Biochemist: The target is acyl-coenzyme A thioesterase THEM4 from Alphaproteobacteria: MWVLDRHCNGMGFLHGGMICAFSDSALAWAVWSATGKMSVTLKLTMEFMDIVREGSWLEAHPHVTLIDGDHVHVTARLVKEDGGIAARADAIFRTLRRKA

The starting nanobody, numbered sequentially, is: EVQLLESGGGEVQPGGSLRLSCAASGFTLSDYSMSWYRQAPGKQREWVSTIFRLGFLMYAESVKGRFTISRDNAKNTLYLQMSSLRAEDTAVYYCAKHSTRRLFPTPFDEPLLYWGQGTLVTVKP

Backbone model:
């Protein structure tokens, strides 16, 4: 992803909130891919390990670590163009029943 | 009218490479999140990769490190570069347009996806 000025704070760094929003979406896609079910985020934990500057490239690599009934544990690495890790996300999602 | 036209499929040996293209018309591709899906014979359609509006990328675990999603905004075209292909990658590949302009749509935010016709990738045994 090319980070634009409007995604950044006044120092030219990508806002942590934007990284959180990206991670939550990526994790939701992994949960849906693994279960085929709608879900909601119960817990999202972020570890910010490096700064992300304007003009940087960012990728998410999510995967499910455990399915325990209707609770799905997922993790993602957010990697920069050079292969460095910018952040790690861990979450618990709760799957919802099929609509009748 | 939204139209998506996949091309670039074909037969390939294990370990080989292919580049799939998805020509989009009726909308500006960079205004929406775009995804690749695939469907092997007799199986459910499987998510492969997504590029979000701002260029954030996401890959399914099964293709991580082997496939690269990209787009060319000037040509209004989405790509999937596939390498290190395996027999289990044999499928019809579809590109899909997300209907929302949200920056980070989830599967649950999307009321409707638009699909292309698909292009067949066959990886020989």
């Amino acid at each position: 992803m090319w980070v634009l000025d409007r995604h950044c704070n006044g120092m030219g760094f990508l806002h942590g909130g934007m990284i959180c929003a990206f991670s939550d979406s990526a994790l939701a896609w992994a949960v849906w891919s693994a279960t085929g079910k709608m879900s909601v985020t119960l817990k999202l934990t972020m570890e910010f390990m490096d700064i992300v500057r304007e003009g940087s490239w960012l990728e998410a690599h999510p995967h499910v670590t455990l399915i325990d009934g209707d609770h799905v544990h997922v993790t993602a690495r957010l990697v920069k163009e050079d292969g460095g890790i910018a952040a790690r996300a861990d979450a618990i999602f709760r799957t919802l029943r099929r609509k009748a | 009218e939204v139209q998506l036209l996949e091309s670039g499929g074909g037969e390939v040996q294990p370990g080989g490479s292919l580049r799939l293209s998805c020509a989009a018309s009726g909308f500006t591709l960079s205004d929406y999140s775009m995804s690749w899906y695939r469907q092997a014979p007799g199986k459910q359609r499987e998510w492969v990769s997504t590029i979000f509006r701002l260029g954030f990328l996401m890959y399914a675990e099964s293709v991580k490190g082997r496939f690269t999603i990209s787009r060319d905004n000037a040509k209004n075209t989405l790509y999937l570069q596939m390498s290190s292909l395996r027999a289990e990658d044999t499928a019809v590949y579809y590109c899909a347009k997300h209907s929302t302009r949200r920056l980070f749509p989830t599967p649950f935010d999307e009321p409707l996806l638009y699909w292309g016709q698909g292009t067949l990738v066959t990886v020989k045994p």

Structural biologist: All structures and binding effects here are computed predictions, not measurements.

Biochemist: What does p.Pro107Trp/p.Phe108His do in the binder's CDR3?

Structural biologist: Predicted binding is reduced. A rigid proline becomes bulky and its neighbor more polar, but neither this candidate nor the starting design has a reliable pose to explain the result.

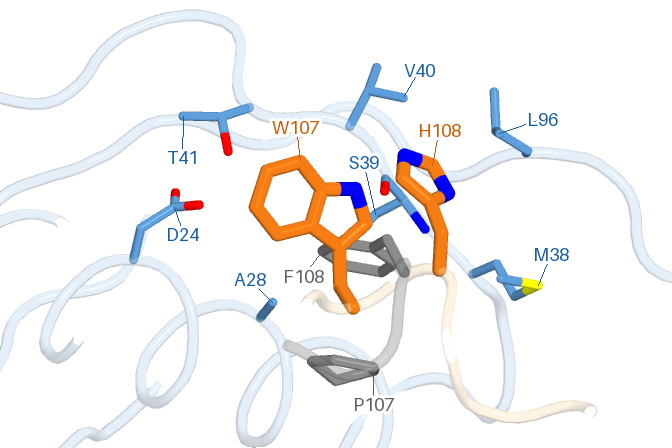
Mutations p.Pro107Trp/p.Phe108His near target Ala28, Met38 and Ser39, with old side chains overlaid in gray, new ones orange and target residues blue. Throughout, dashed lines are the polar contacts of just the one model drawn; some don't hold up in repeat predictions, and the text doesn't count them.

Biochemist: And p.Tyr59Ala/p.Pro107Ile?

Structural biologist: It ranks worse than the starting design. CDR2 loses an aromatic ring and CDR3 a backbone constraint, with the binder's placement still uncertain.

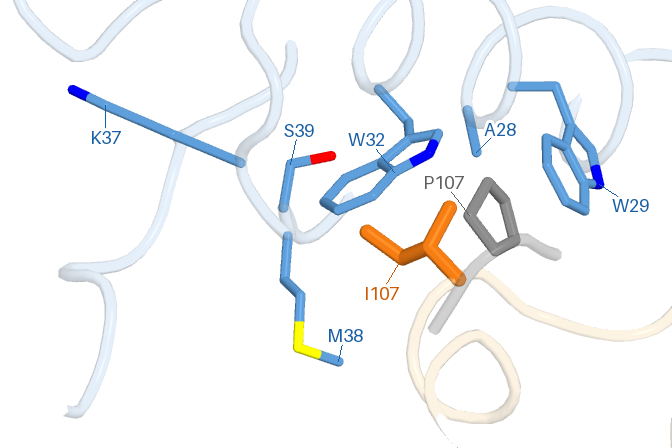
Mutation p.Pro107Ile with target Ala28, Trp29 and Trp32.

Biochemist: What about p.Phe56Val/p.Leu57Arg in CDR2?

Structural biologist: This is predicted to weaken binding. One hydrophobic side chain shrinks and another becomes charged, but there are no trustworthy contacts to compare.

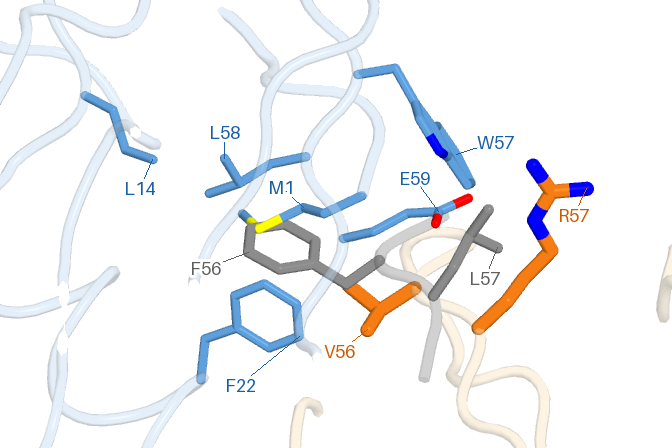
Mutations p.Phe56Val/p.Leu57Arg near target Phe22, Trp57 and Glu59.

Biochemist: How does p.Phe52Leu/p.Phe104Tyr fare?

Structural biologist: It comes out behind in the prediction. Removing a CDR2 ring and adding a CDR3 hydroxyl leaves the pose unresolved.

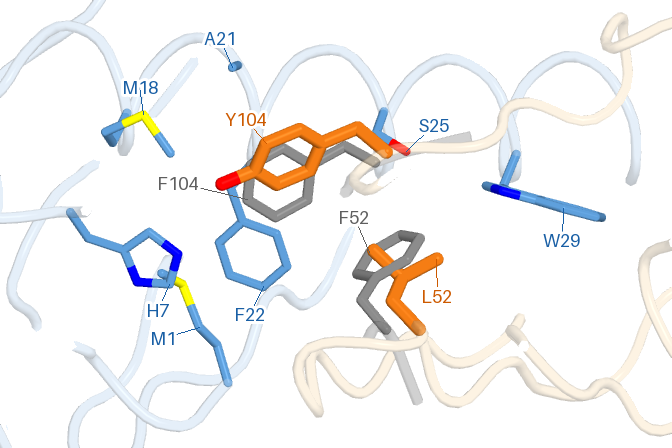
Mutations p.Phe52Leu/p.Phe104Tyr with target Met18, Phe22 and Ser25.

Biochemist: And p.Phe56Gln/p.Phe108Thr?

Structural biologist: Predicted binding is weaker, so the starting design stays. Polar side chains replace aromatic ones in CDR2 and CDR3, again without a dependable pose.

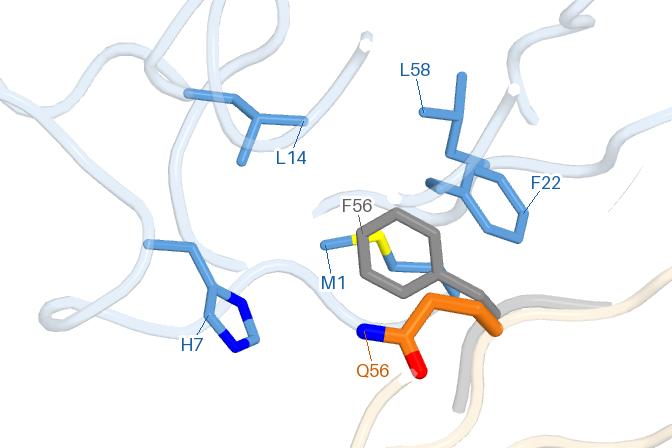
Mutation p.Phe56Gln near target Leu14, Phe22 and Leu58.

Biochemist: What happens with p.Met58Ile?

Structural biologist: Predicted binding is greatly improved, making this the best design so far. The binder now has a defined pose, with Ile58 in CDR2 resting against target Phe22, Ala26, Trp29 and Ala60. Isoleucine is branched and less flexible than methionine, which may suit this hydrophobic patch where a helix meets a strand.

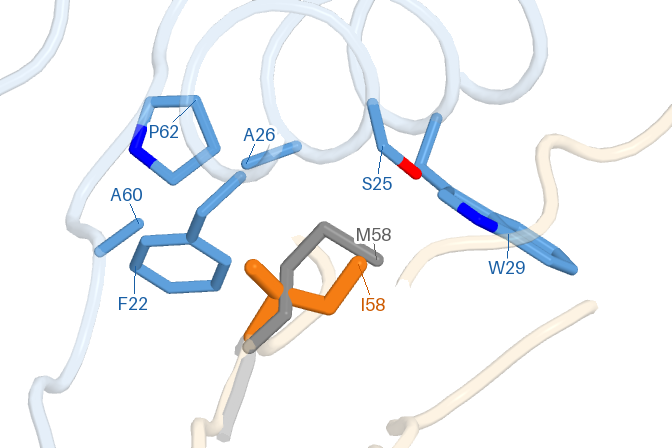
Mutation p.Met58Ile with target Phe22, Ala26, Trp29 and Ala60.

Biochemist: On that background, what does p.Thr50Ala/p.Arg101Phe do?

Structural biologist: It ranks far worse. In CDR2, position 50 loses a glancing contact with target Trp29, while CDR3 position 101 has no stable partner before or after. Binder Leu54 and Gly55 gain backbone hydrogen bonds to the target's N-terminus, but binder Phe56 leaves target Trp57 and Leu58. That suggests an unfavorable shift of CDR2 despite the added bonds.

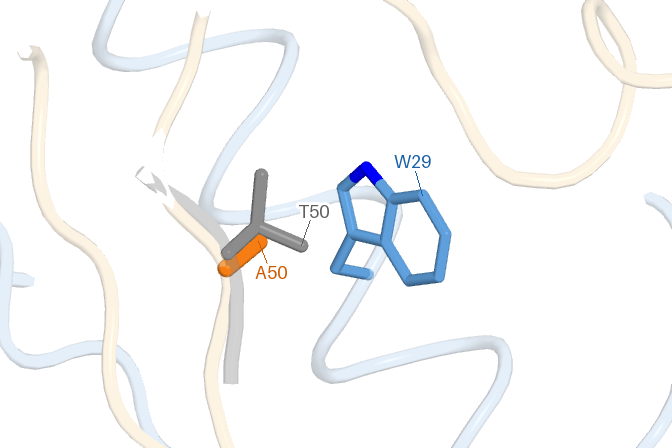
Mutation p.Thr50Ala beside target Trp29.

Biochemist: And p.Phe56Val/p.Ile58Val?

Structural biologist: Predicted binding is reduced. Binder position 56 keeps target Phe22 and Leu58 but loses Leu14, Met18 and Trp57. Position 58 gives up target Phe22 and Trp29 while gaining Pro62. The smaller valines probably fill this surface less well, though their effects cannot be separated.

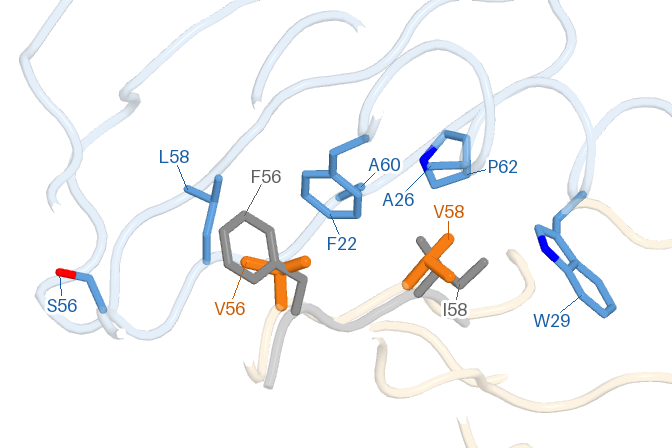
Mutations p.Phe56Val/p.Ile58Val near target Phe22, Ala26 and Leu58.

Biochemist: What about p.Ile58Met/p.Pro111Gly?

Structural biologist: It falls far behind in the prediction. Binder Met58 retains target Ala26, Trp29 and Ala60 but loses Phe22, and binder Phe56 loses target Trp57. Position 111 makes no lasting target contact either way, although glycine could loosen CDR3. Ile58 stays.

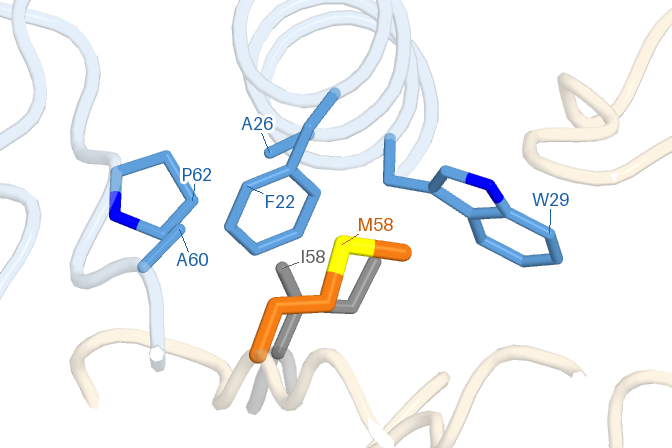
Mutation p.Ile58Met with target Phe22, Ala26 and Trp29.

Biochemist: How does p.Leu57His/p.Phe108Tyr compare?

Structural biologist: Predicted binding is stronger, and both mutations join the best design so far. Like leucine, binder His57 lies against target Trp57 and Glu59 and pairs its backbone with target Leu58 and Ala60, but it adds a hydrogen bond to Glu59. Binder Tyr108 keeps target Trp32 and Met38, loses Lys37, and now hydrogen-bonds to the backbone and side chain of Ser39. Either mutation may help by adding polar bonds while preserving most of the packing.

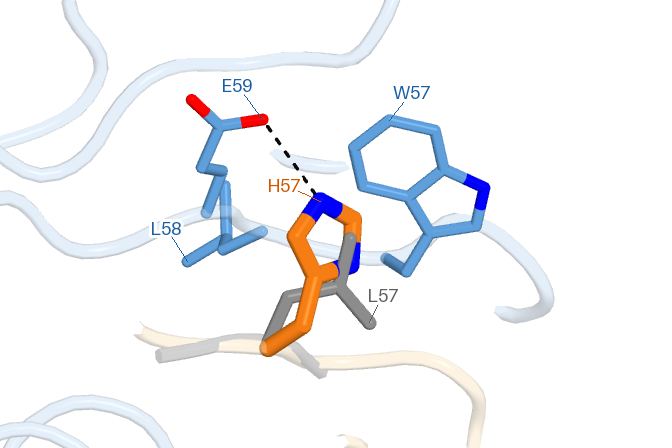
Mutation p.Leu57His beside target Trp57, Leu58 and Glu59.

Biochemist: What does p.Pro107Val do?

Structural biologist: It is predicted to weaken binding sharply. Binder Pro107 sits against target Trp29 and Trp32, whereas the valine candidate cannot be placed reliably. Proline's ring may both fit those aromatic faces and hold CDR3 in shape.

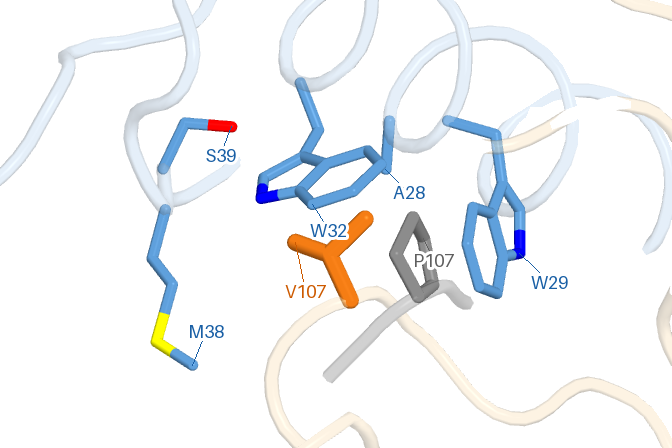
Mutation p.Pro107Val with target Ala28, Trp29 and Trp32.

Biochemist: And p.Leu54Phe/p.Gly55Glu in CDR2?

Structural biologist: This candidate ranks much worse. Position 54 trades target Leu4 for His7. Glu55 meets target Met1 and Trp57, where glycine only grazes Trp57 and Leu58. Meanwhile binder Phe56 loses target Leu58, and binder His57 loses its hydrogen bond to target Glu59. The added bulk may displace the loop.

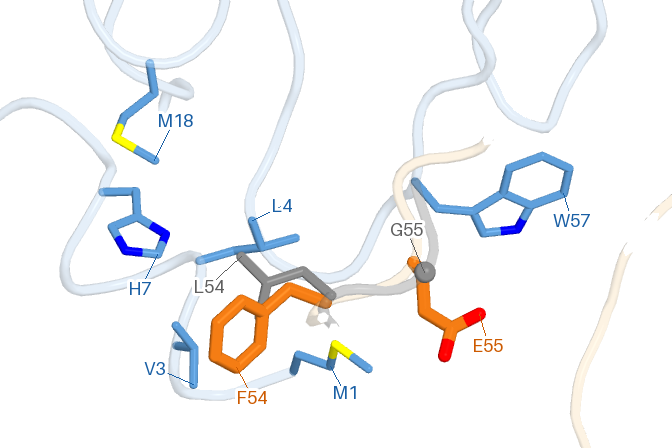
Mutations p.Leu54Phe/p.Gly55Glu near target Met1, Leu4, His7 and Trp57.

Biochemist: What about p.His98Ile/p.Tyr108Val in CDR3?

Structural biologist: Predicted binding is much weaker. Either residue at 98 touches target Trp29. Val108 keeps only target Met38, losing Trp32 and the hydrogen bonds to Ser39. Valine's short reach and missing hydroxyl are a plausible cause, though the histidine may matter too.

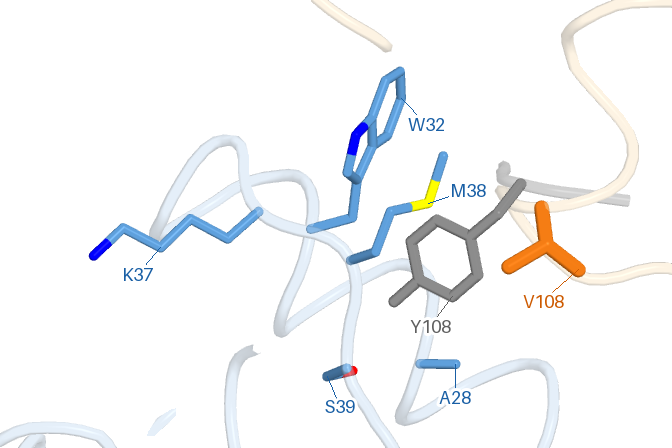
Mutation p.Tyr108Val with target Trp32, Met38 and Ser39.

Biochemist: How does p.Phe52Thr/p.Leu54Ile fare?

Structural biologist: It comes out ahead in the prediction and becomes the best design so far. The smaller Thr52 still touches target Phe22, while position 54 leaves target Leu4 and only brushes Val3. Elsewhere, binder Ile58 trades target Trp29 for Pro62, and binder Tyr59 and Pro107 gain target His61 and Ala28, respectively. Binder Trp47 loses target Ser33, and His57 its hydrogen bond to target Glu59. The benefit may lie in how the whole interface settles, and neither mutation can take sole credit.

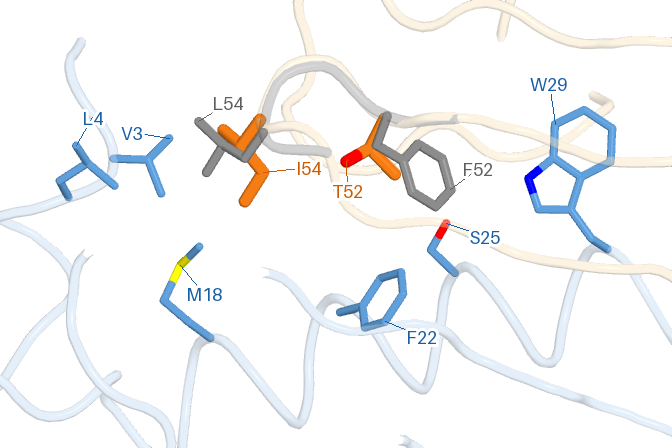
Mutations p.Phe52Thr/p.Leu54Ile near target Val3, Leu4 and Phe22.

Biochemist: From there, what does p.Phe56Met/p.Tyr108Phe do?

Structural biologist: Predicted binding is greatly reduced, and the pose becomes uncertain. Beforehand, binder Phe56 nestles among target Leu14, Phe22, Trp57 and Leu58, and binder Tyr108 hydrogen-bonds to target Ser39. Losing the ring at 56, the hydroxyl at 108, or both could be responsible.

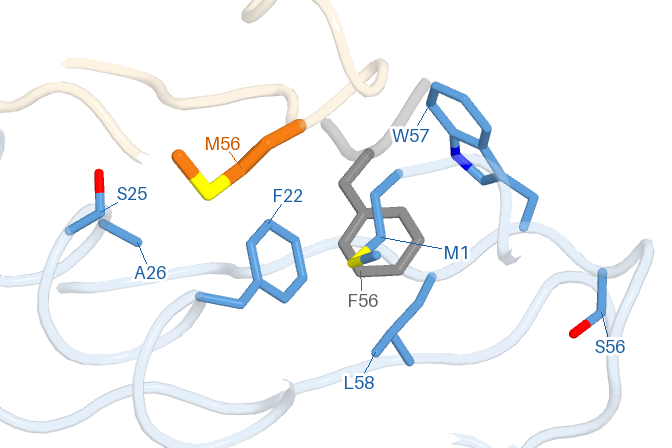
Mutation p.Phe56Met with target Phe22, Trp57 and Leu58.

Biochemist: And p.Gly55Trp?

Structural biologist: It ranks far worse. Glycine skims target Trp57, whereas tryptophan reaches target Trp2. Binder Thr52 and Phe56 lose target Phe22 and Trp57, respectively. Together with the Glu55 candidate, this suggests that the loop needs glycine's small size or backbone freedom.

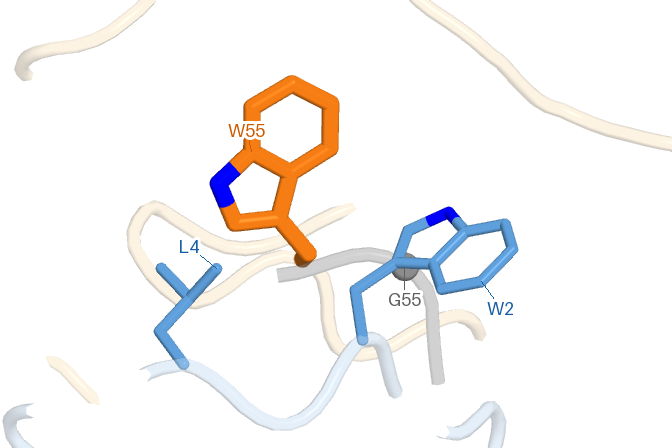
Mutation p.Gly55Trp near target Trp2 and Leu4.

Biochemist: What happens with p.Ile58Phe/p.Phe104His?

Structural biologist: The pair is predicted to weaken binding greatly, leaving no reliable pose. In the best design so far, Ile58 fits against target Phe22, Ala26 and Pro62, and binder Phe104 covers target Met18, Ala21, Phe22 and Ser25. A ring might crowd the first site, and polar histidine might suit the largely hydrophobic second site poorly.

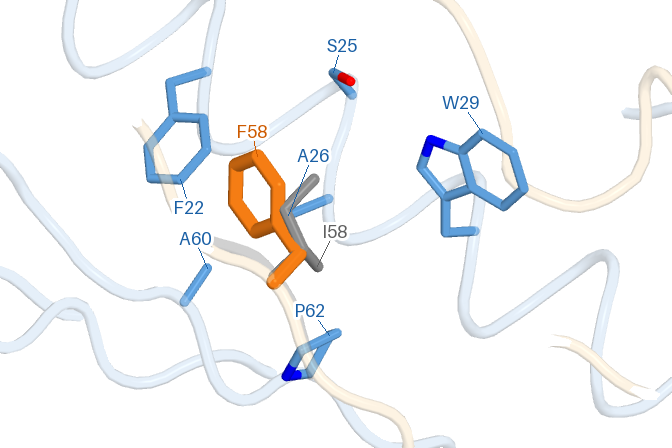
Mutation p.Ile58Phe with target Phe22, Ala26 and Pro62.

Biochemist: How about p.His57Leu/p.Ile58Met?

Structural biologist: It comes out behind in the prediction. Leu57 preserves histidine's packing and backbone bonds. Met58 keeps target Phe22 and Ala26 but exchanges Pro62 for Ser25 and Trp29, while binder Thr52 loses target Phe22. This fits the earlier preference for isoleucine, without isolating it.

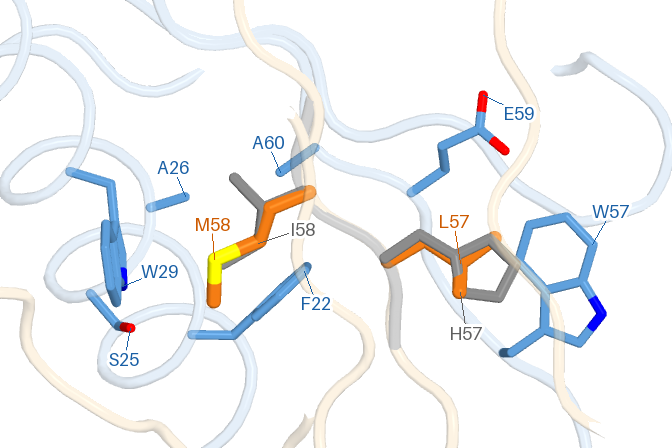
Mutations p.His57Leu/p.Ile58Met near target Phe22, Trp29, Trp57 and Glu59.

Biochemist: And p.Pro105Leu/p.Thr106Tyr?

Structural biologist: Predicted binding is far weaker. The backbone of binder Pro105 hydrogen-bonds to target Ser25 and Trp29, and binder Thr106 lightly contacts that tryptophan. The candidate has no dependable pose, so a distorted CDR3 is only a possible explanation.

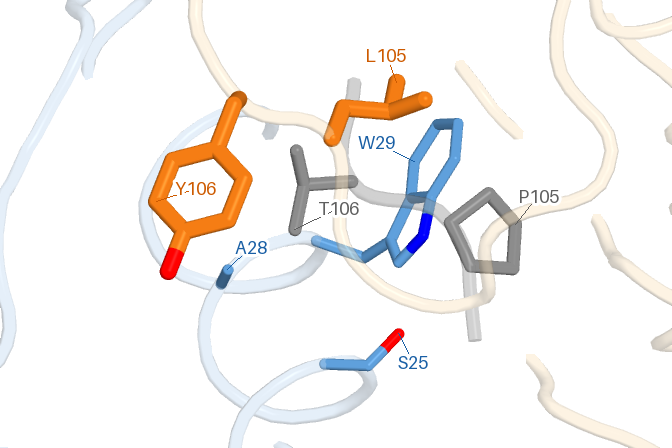
Mutations p.Pro105Leu/p.Thr106Tyr with target Ser25, Ala28 and Trp29.

Biochemist: Which design is best overall?

Structural biologist: The one carrying p.Phe52Thr/p.Leu54Ile/p.Leu57His/p.Met58Ile/p.Phe108Tyr ranks far better than the start and has a confidently modeled interface: EVQLLESGGGEVQPGGSLRLSCAASGFTLSDYSMSWYRQAPGKQREWVSTITRIGFHIYAESVKGRFTISRDNAKNTLYLQMSSLRAEDTAVYYCAKHSTRRLFPTPYDEPLLYWGQGTLVTVKP

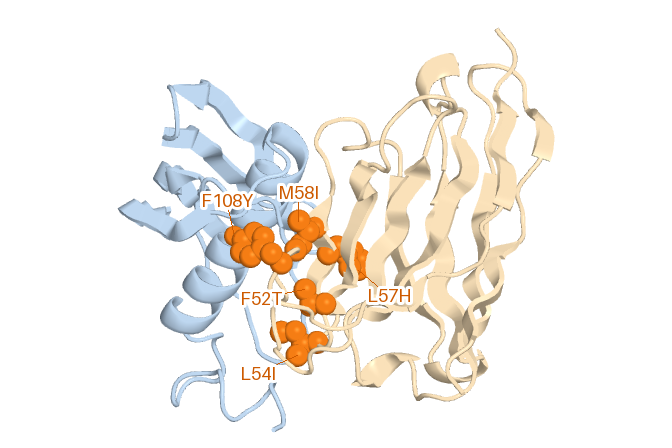
The final complex, with the target pale blue, the binder pale orange and side chains that differ from the start as orange spheres.

Biochemist: What does this target want from a binder?

Structural biologist: The predictions favor hydrophobic cover for the target helix bearing Phe22, Trp29 and Trp32, alongside backbone pairing of binder His57 and Tyr59 with the target strand at Leu58 and Ala60. In CDR2, branched Ile58 has the clearest support, with aromatic Phe56 and a glycine at 55. Thr52 and Ile54 are favored as a pair.

In CDR3, the predictions favor Pro107 against the target tryptophans. They also point to hydrophobic Phe104, rigid Pro105 and a tyrosine at 108 that can hydrogen-bond to target Ser39, although that evidence comes from paired mutations. Binder His98 and framework residues Tyr37 and Trp47 add further cover for the tryptophans.

The predictions disfavor bulk at binder position 55, methionine at 58 and replacing Pro107, as well as combinations that remove the rings at 56 or 108. A new contact near the target's N-terminus does not appear to be worth disturbing the packing around binder Phe56.